The antibody fragment in this run covered a mixed surface on an HMA domain-containing protein from Bacteroidota: a strand and its neighbouring loops on one side, a short, charged helical stretch on the other. Each change in binding, like each structure, came from computation rather than experiment.

The target sequence: MKTLKIWLFSLVLTGLATVGFAQGGKKGEEVKIKTSAVCGMCKATLEKGLAYEKGVNKATLDVESKILTVSYNGEKTSLDKIKKAVNELGYDADNSPAAPRAYDRLDACCKKDAVH

The starting antibody: VH: DVQLQESGPSLVKPSQTLSLTCSVTGDSVRNGAASWIRKFPGNRLEYMGYVYNEEFFYYNPSLKSRISITRDTSKNQYYLDLNSVTTEDTATYYCANVTLDYWGQGTLVTVSA VL: DIVLTQSPATLSVTPGNSVSLSCRASQSIDEDLHWYQQKSHESPRLLIKYADELMSGIPSRFRGRGRGTRFRLSINSVETEDFGMYFCQQALVYPLTFGGGTKLEIK

A model of the two together, with the target as the first chain:
Amino acid sequence: MKTLKIWLFSLVLTGLATVGFAQGGKKGEEVKIKTSAVCGMCKATLEKGLAYEKGVNKATLDVESKILTVSYNGEKTSLDKIKKAVNELGYDADNSPAAPRAYDRLDACCKKDAVH
Amino acid sequence: DVQLQESGPSLVKPSQTLSLTCSVTGDSVRNGAASWIRKFPGNRLEYMGYVYNEEFFYYNPSLKSRISITRDTSKNQYYLDLNSVTTEDTATYYCANVTLDYWGQGTLVTVSA
Amino acid sequence: DIVLTQSPATLSVTPGNSVSLSCRASQSIDEDLHWYQQKSHESPRLLIKYADELMSGIPSRFRGRGRGTRFRLSINSVETEDFGMYFCQQALVYPLTFGGGTKLEIK
């Protein structure tokens, strides 16, 4: 009975360790974000722009799939902040639309409705 | 010169789906994005949303349960579907580019029994 | 949503005189405000982007100014082709929103 009570108290500590695991598991995180990028210029813009984002370790865009893979420190940034940074560079990030001014300032070949 | 032209029925009955087409033509046409905007009687403009390719959509939250904006990948055509219409959906409907620099001529849709 | 309030609703002017139209935003939108003209039976025509950037082909008698929450469109020496509706539009965040319009009409 004493060991069972200690075991139940250990379950409460396990719950606290789960909270610590969530914070500890945030270092060195990786996400994949679908972007509206269309070309190699978009690749350069996204990769360079995210290099300035606090907590981002590496960002790599696959132009063919339009998937941006971001390695980051979850203690310094978050998925939402990374998506917002992508939006401020002028690109859609999954369901989050590009900031209108940033989109408007993209080179013509990088726009969603690009015309010759 | 890029041209946008809306087409579809001018009269739709309440509870039905309003379906419109935006056709894009011009000297050089690429990348698939279009926006829809409507103007109500009394001159109120409402941004409805956009589509980019078949992968990216934005819908005004005021319409999100009723609106669908799609593209035919084999054509430079974009479609607006607005479900369960009422007389309050009577408006002139415009398609435009993403930044709203240029607009189609608009098409008046009346929702009436 | 960001609400844009345009005033006056109607502005009567004799050709040759100058006018100023007002647009007020419910929160700061920096300089991210566009102005459109819409004449009867026409689609909206973009006049000014980003508060003060005059679009190509728009007469220099049109001038925009403002920042934050207060914006104005000025037309120096109004011409007969200038009569119609004028709308402001914020371009800071989605959903994009428009003002209720100012009707510019002959006095």
């Amino acid at each position: 009975m004493k060991t069972l009570k200690i075991w139940l108290f250990s379950l409460v500590l396990t719950g606290l360790a789960t909270v610590g695991f969530a914070q500890g598991g945030k270092k060195g995180e990786e996400v994949k974000i679908k972007t509206s990028a269309v070309c190699g210029m978009c690749k350069a813009t996204l990769e360079k722009g995210l290099a300035y984002e606090k907590g981002v370790n590496k960002a790599t865009l696959d132009v063919e799939s339009k998937i941006l893979t971001v390695s980051y420190n979850g203690e310094k940034t978050s998925l939402d902040k990374i998506k917002k940074a992508v939006n401020e560079l002028g690109y859609d990030a999954d369901n989050s639309p590009a900031a209108p001014r940033a989109y408007d300032r993209l080179d013509a070949c990088c726009k969603k409705d690009a015309v010759h | 010169d890029v041209q946008l032209q809306e087409s579809g029925p001018s009269l739709v009955k309440p509870s039905q789906t309003l379906s419109l087409t935006c056709s894009v033509t011009g000297d050089s046409v690429r990348n698939g994005a279009a926006s829809w905007i409507r103007k109500f009687p009394g001159n109120r403009l409402e941004y409805m949303g956009y589509v980019y390719n078949e992968e990216f959509f934005y819908y005004n939250p005021s319409l999100k349960s009723r609106i669908s904006i799609t593209r035919d990948t084999s054509k430079n055509q974009y479609y607006l579907d607005l479900n369960s219409v009422t007389t309050e959906d009577t408006a002139t409907y415009y398609c435009a580019n993403v930044t709203l620099d240029y607009w189609g001529q608009g098409t008046l849709v009346t929702v009436s029994a | 949503d960001i609400v844009l309030t345009q005033s006056p609703a109607t502005l009567s002017v004799t050709p040759g005189n100058s006018v100023s139209l007002s647009c007020r935003a419910s929160q700061s939108i920096d300089e991210d405000l566009h102005w459109y003209q819409q004449k009867s039976h026409e689609s909206p025509r973009l006049l000014i982007k980003y508060a003060d950037e005059l679009m190509s082909g728009i007469p220099s008698r049109f001038r925009g100014r403002g920042r934050g929450t207060r914006f104005r469109l000025s037309i120096n020496s109004v011409e007969t082709e200038d009569f119609g509706m004028y709308f402001c539009q914020q371009a800071l965040v989605y959903p994009l929103t428009f003002g209720g319009g100012t009707k510019l009409e002959i006095k």

HC and LC mark heavy- and light-chain residues, numbered sequentially along each chain, and residues without a prefix belong to the target. Each round was compared with the reference, the best design up to that point.

## Round 1: across the heavy-chain loops

HC Arg30Thr + Asn31Leu + Asn53Asp + Val98Glu was predicted to impair binding. The first three positions only grazed the target, before and after. HC Glu98 kept the valine's contacts with Tyr103 and Lys112 and formed a salt bridge to the lysine, but it also sat near Asp92, where repulsion may have outweighed that gain.

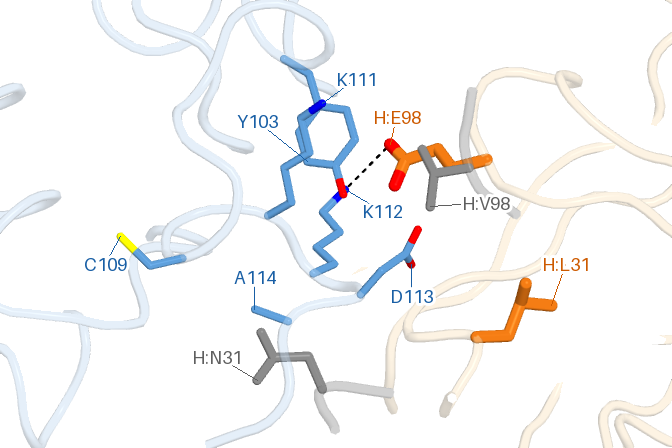
HC Val98Glu and Asn31Leu near Tyr103, Lys112 and Asp113, with old side chains gray, new ones orange and target residues blue. Here and below, any dashes link polar atoms that lie close in one sampled model; only those that persist from model to model count as bonds in the text.

## Round 2: HC 56

HC Phe56Leu left predicted binding about the same. The phenylalanine, in CDR-H2, had rested against Lys34, Thr35, Ser36 and Asp92. Leucine traded Lys34 for Asp94, so a smaller hydrophobic side chain seemed to serve equally well. The starting design remained the reference.

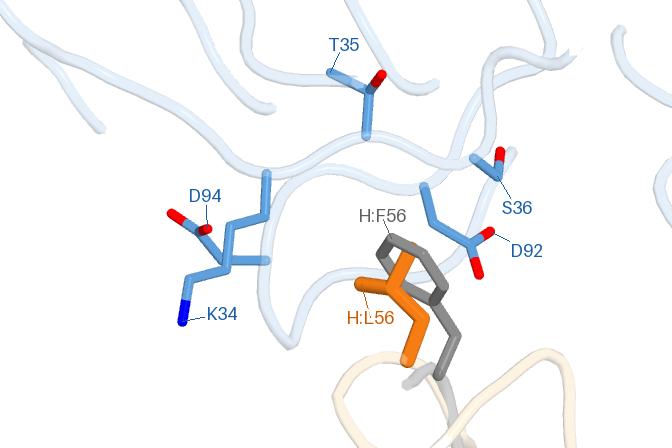
HC Phe56Leu beside Lys34, Thr35, Ser36, Asp92 and Asp94.

## Round 3: HC 52 and 56

HC Tyr52Gly + Phe56Leu was predicted to improve binding, and became the reference. Glycine gave up the tyrosine's contacts with Ser36 and Lys112, while leucine lay along Lys34, Thr35, Ser36 and Asp94. Nearby, HC Glu54 reached Lys34 and Lys66, and the HC Phe57 backbone hydrogen-bonded to Asn95. Since leucine alone had changed little, removing the bulky ring probably let CDR-H2 settle differently against the target.

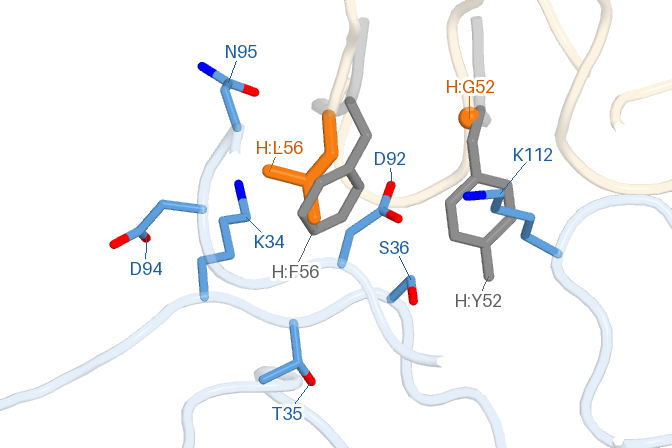
HC Tyr52Gly and Phe56Leu with Lys34, Ser36, Asp94, Asn95 and Lys112.

## Round 4: HC 29 and 54

With HC Val29Thr + Glu54Arg, predicted binding hardly moved, and the reference stood. Position 29 gained a backbone hydrogen bond with Val115. Arginine lost the glutamate's salt bridge to Lys34, but still touched Lys34 and Lys66 and bonded to the Ser65 backbone. Gains and losses may have cancelled.

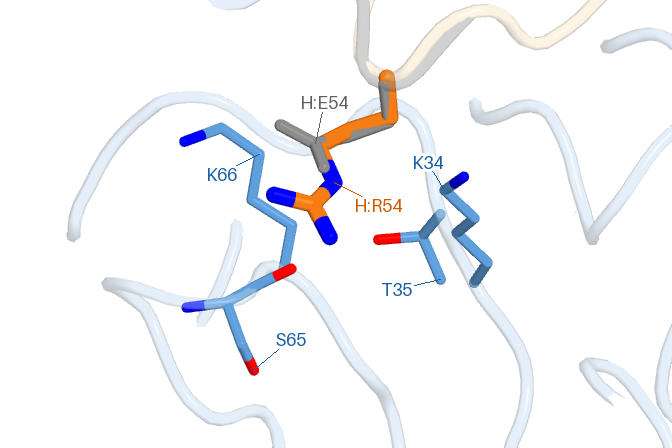
HC Glu54Arg near Lys34, Ser65 and Lys66.

## Round 5: HC 56 and LC 50

HC Leu56Asn + LC Tyr50Phe was predicted to impair binding severely. Asparagine replaced leucine's packing with hydrogen bonds to the backbone of Lys34, Ser36 and Asp94, and the neighbouring contacts gained in round 3 disappeared. In CDR-L2, phenylalanine lacked the hydroxyl that had bonded to Asp104 and also lost touch with Arg105. Either swap could have been responsible.

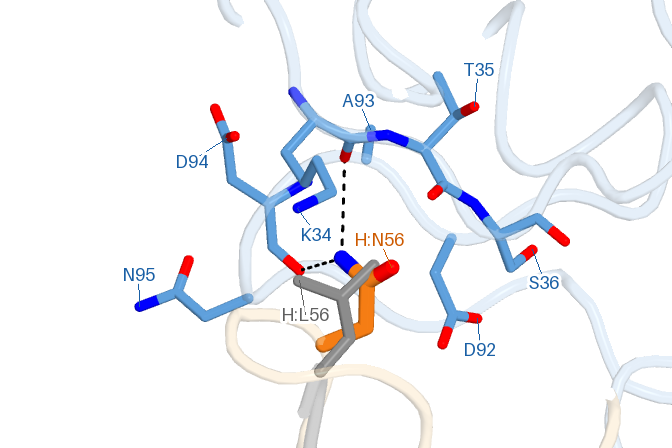
HC Leu56Asn among Lys34, Ser36, Asp92 and Asp94.

## Round 6: HC 28 and 56

A large drop in predicted binding followed HC Ser28Tyr + Leu56Lys. The serine had only brushed Val115, whereas the leucine had been well seated. The variant could not be placed reliably on the target, so any explanation is tentative, but a positive charge beside Lys34 was a plausible problem.

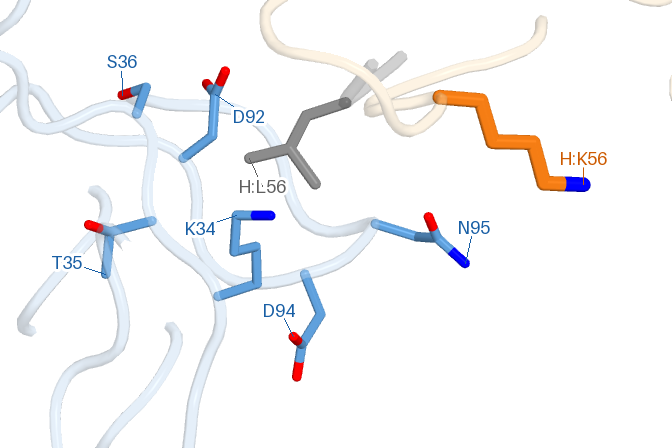
HC Leu56Lys with Lys34, Thr35, Ser36 and Asp94.

## Round 7: HC 56 again

HC Leu56Phe was predicted to impair binding sharply. The ring kept all of leucine's partners and added Asp92, but HC Glu54 no longer lay against Lys34 and Lys66, and HC Phe57 lost its bond to Asn95. Phenylalanine and leucine had been interchangeable alongside HC Tyr52, yet differed greatly alongside HC Gly52. The gain in round 3 therefore appeared to need both swaps.

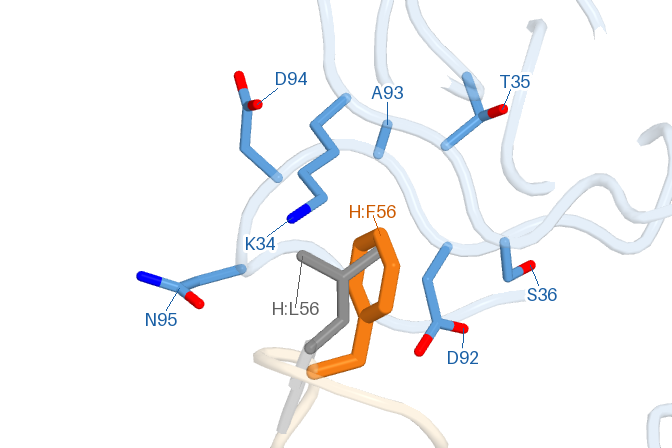
HC Leu56Phe beside Lys34, Ser36, Asp92, Asp94 and Asn95.

## Round 8: CDR-H2 and CDR-L3

HC Asn53Tyr + Phe57Leu + LC Ala91Tyr + Val93Leu fared far worse in predicted binding. HC Asn53 had hydrogen-bonded to the Ser36 backbone; tyrosine instead leaned on Val38, Lys66 and Lys112. HC Leu57 kept the backbone bond to Asn95 but lost the packing there. LC Tyr91 made firmer contact with Pro100, which LC 93 still only skimmed. The added bulk apparently did not repay the losses.

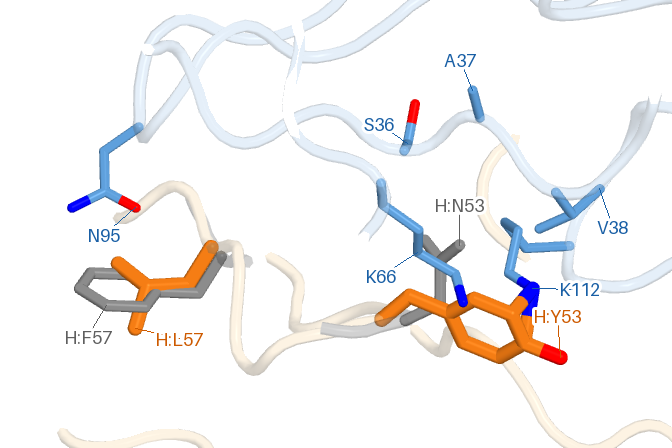
HC Asn53Tyr and Phe57Leu with Ser36, Val38, Lys66, Asn95 and Lys112.

## Round 9: HC 29, 53 and 57, and LC 91

HC Val29Ala + Asn53Gln + Phe57Met + LC Ala91Leu was predicted to impair binding heavily. Glutamine, just one carbon longer than asparagine, missed Ser36 and touched Lys66. Methionine lost the packing against Asn95, alanine drew away from the target, and LC Leu91 met Pro100. Asparagine's short reach may have suited the Ser36 loop, though no swap was isolated.

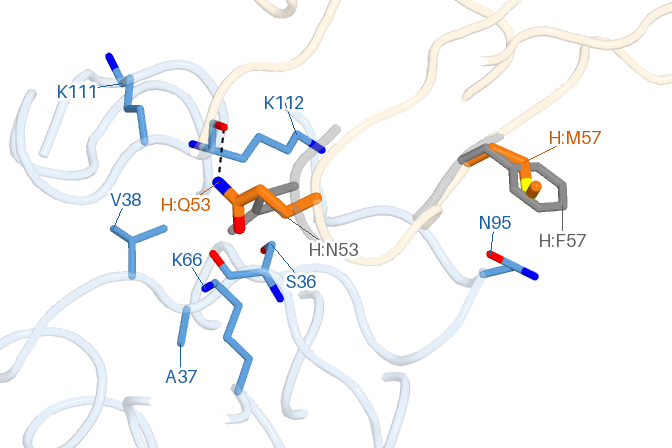
HC Asn53Gln and Phe57Met near Ser36, Lys66 and Asn95.

## Round 10: HC 57 and LC 91

Predicted binding declined with HC Phe57Ser + LC Ala91Met. Serine retained only the backbone bond to Asn95, while methionine pressed against Pro100. As in the previous two rounds, removing the ring at HC 57 was paired with enlarging LC 91, so their effects could not be separated.

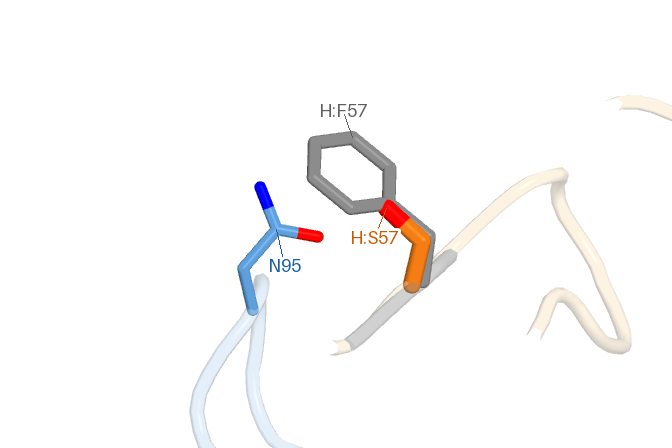
HC Phe57Ser next to Asn95.

## Round 11: HC 29 and LC 50

HC Val29Thr + LC Tyr50Met was predicted to impair binding greatly. Threonine again bonded to Val115 through its backbone. Methionine kept only Arg101 among the tyrosine's partners, and HC Thr99 also lost Asp104. Because the threonine had been tolerated in round 4, losing the tyrosine was the likelier cause.

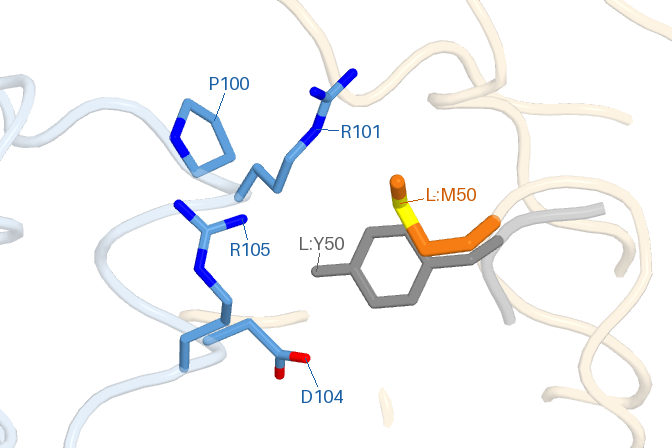
LC Tyr50Met with Arg101, Asp104 and Arg105.

## Round 12: two swaps on each chain

HC Arg30Tyr + Phe57Met + LC Tyr50His + Leu92Arg brought a steep fall in predicted binding. HC Tyr30 held Asp113 and Val115 more loosely than arginine had, and HC Met57 again lost packing against Asn95. Histidine preserved the hydrogen bond to Asp104 but left Arg101 and Arg105. LC Arg92, replacing a leucine that grazed Pro100, put a positive charge near Arg101, whose salt bridge with LC Glu31 vanished. Repulsion probably contributed.

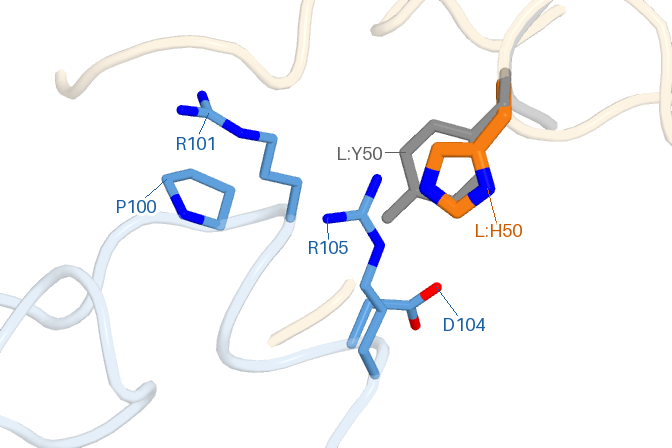
LC Tyr50His near Arg101, Asp104 and Arg105.

## Round 13: HC 32

HC Gly32Phe made no real difference to predicted binding and was not kept. This CDR-H1 position went from skimming Lys112 to bonding with its backbone and touching Asp113. Meanwhile HC Ala33 lost Asp113, suggesting that the contact had simply moved to a neighbour.

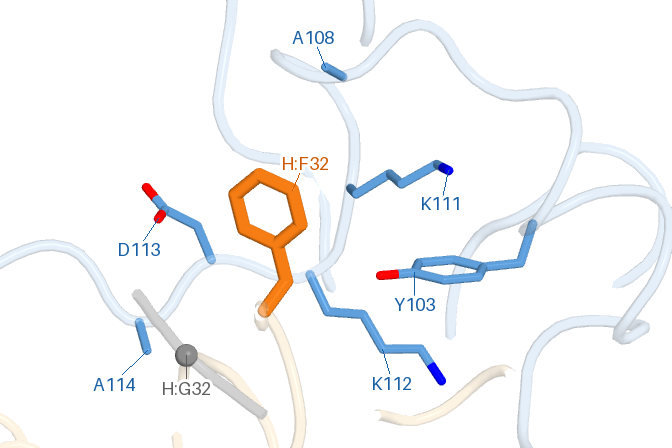
HC Gly32Phe near Lys112 and Asp113, with the old binder laid onto the new pose.

## Round 14: HC 30, 52, 54 and 98

HC Arg30Ser + Gly52Lys + Glu54Arg + Val98Ile was predicted to improve binding, and all four were carried forward. Lysine reached from a position with no lasting contact to form a salt bridge with Asp92, and HC Asn53 gained Val38 and a bond to the Ala37 backbone. HC Arg54 again exchanged the Lys34 salt bridge for a bond to Ser65. Serine let go of Asp113 and Val115, and isoleucine kept Tyr103 but not Lys112.

Pairing a flexible, positive side chain with Asp92 was an appealing explanation, consistent with round 1, but the lysine was never tried alone.

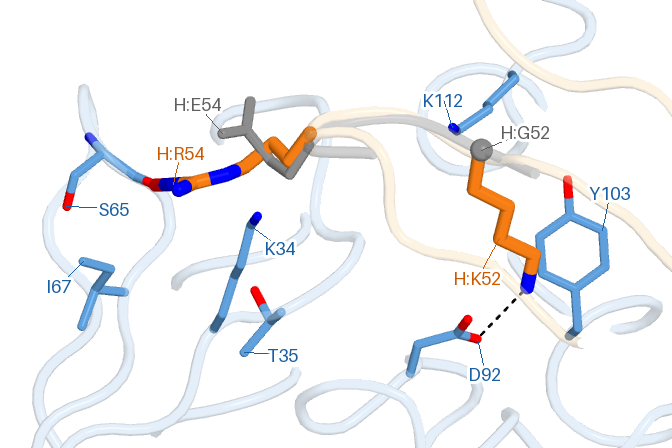
HC Gly52Lys and Glu54Arg with Lys34, Ser65, Asp92 and Tyr103.

## Round 15: HC 31

Predicted binding improved with HC Asn31Trp, which became the new reference. The asparagine had rested against Lys112. After the swap, the backbones of both HC Trp31 and HC Ser30 hydrogen-bonded to the Asp113 backbone. The ring itself showed no clear packing against the target, so it may have helped by shaping CDR-H1.

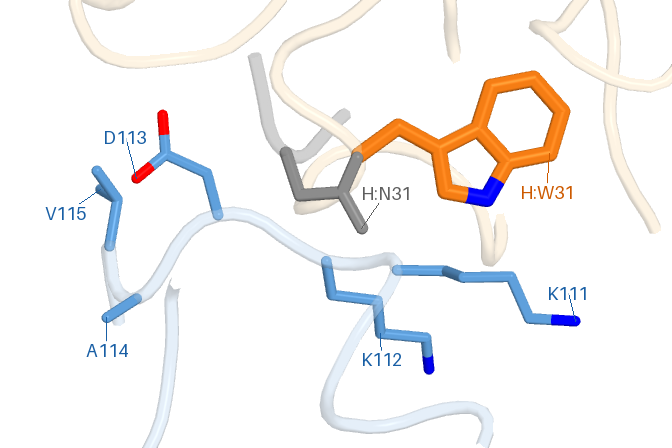
HC Asn31Trp beside Lys112, Asp113 and Val115.

## Round 16: aromatic swaps on both chains

HC Arg54Tyr + Tyr58Phe + Ile98Tyr + LC Asp32Tyr was predicted to impair binding drastically. The original residues had met Lys34 and Lys66, Pro97, Tyr103 and Arg101, respectively. No trustworthy bound structure emerged, so the cause stayed uncertain, though tyrosine could not have reproduced the LC Asp32 salt bridge to Arg101.

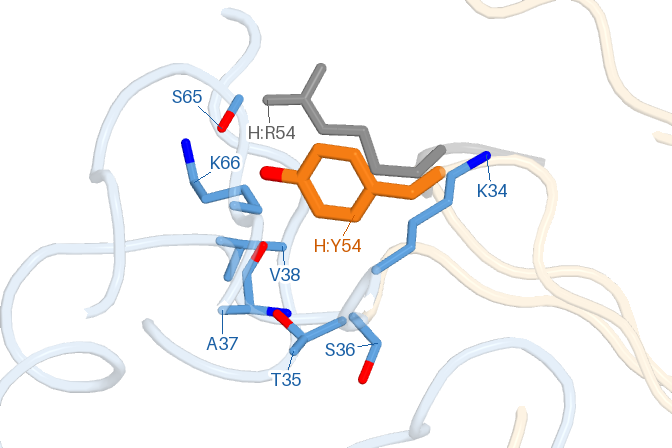
HC Arg54Tyr near Lys34, Ser65 and Lys66, with the variant laid onto the earlier design's pose.

## Round 17: LC 50 and 94

LC Tyr50Pro + Tyr94Gly also cut predicted binding deeply. LC Tyr50 had engaged Arg101 and Asp104, and LC Tyr94 had covered Pro97 and Pro100. The variant's placement was again unreliable, but removing both rings presumably stripped away much of the light chain's footing.

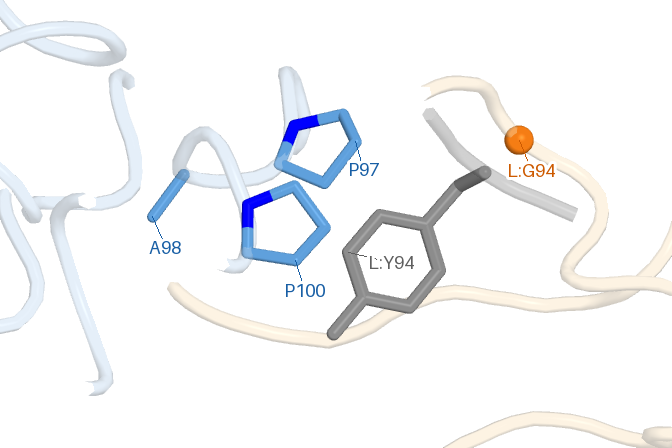
LC Tyr94Gly near Pro97, Ala98 and Pro100, with the variant laid onto the earlier design's pose.

## What this target wants

The best design came from round 15 and was predicted to bind far better than the start, with a confidently modelled interface. It carried HC Arg30Ser + Asn31Trp + Tyr52Lys + Glu54Arg + Phe56Leu + Val98Ile and an unchanged light chain.

Its sequence: VH: DVQLQESGPSLVKPSQTLSLTCSVTGDSVSWGAASWIRKFPGNRLEYMGYVKNRELFYYNPSLKSRISITRDTSKNQYYLDLNSVTTEDTATYYCANITLDYWGQGTLVTVSA VL: DIVLTQSPATLSVTPGNSVSLSCRASQSIDEDLHWYQQKSHESPRLLIKYADELMSGIPSRFRGRGRGTRFRLSINSVETEDFGMYFCQQALVYPLTFGGGTKLEIK

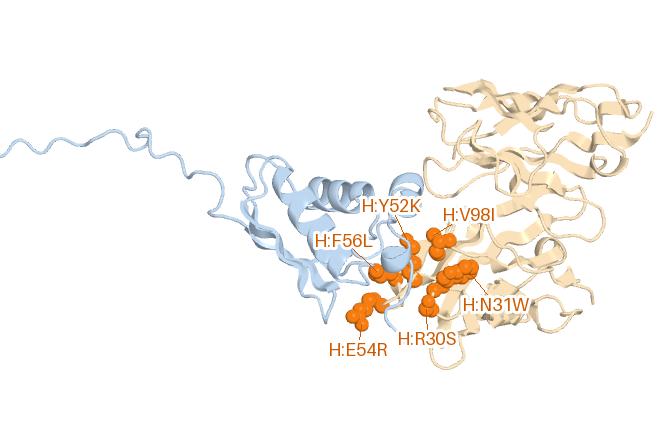
The final complex, with the target pale blue, the binder pale orange and side chains that differ from the start as orange spheres.

The predictions favored a closely fitted CDR-H2: lysine at HC 52 and tyrosine at HC 50 facing Asp92, a short amide at HC 53 by the Ser36 loop, and leucine at HC 56. Either glutamate or arginine served at HC 54. Aromatic rings at HC 57, HC 58 and LC 94 covered Asn95, Pro97 and Pro100, while a branched hydrophobic residue at HC 98 met Tyr103. Tryptophan at HC 31 came with backbone bonds to Asp113.

On the light chain, they favored complementary charges, with LC Glu31 and Asp32 facing Arg101 and LC Lys49 facing Asp104. LC Tyr50 spanned both target residues, and every variant that replaced it was predicted to bind far worse.

The clearest thing to avoid was phenylalanine at HC 56 once HC 52 was glycine. Combined swaps also argued, less directly, against polar residues at HC 56, larger ones at HC 53 or LC 91, negative charge near Asp92 and positive charge near Arg101. An added contact was often not enough, and the predictions favored swaps that also kept the neighbouring residues engaged.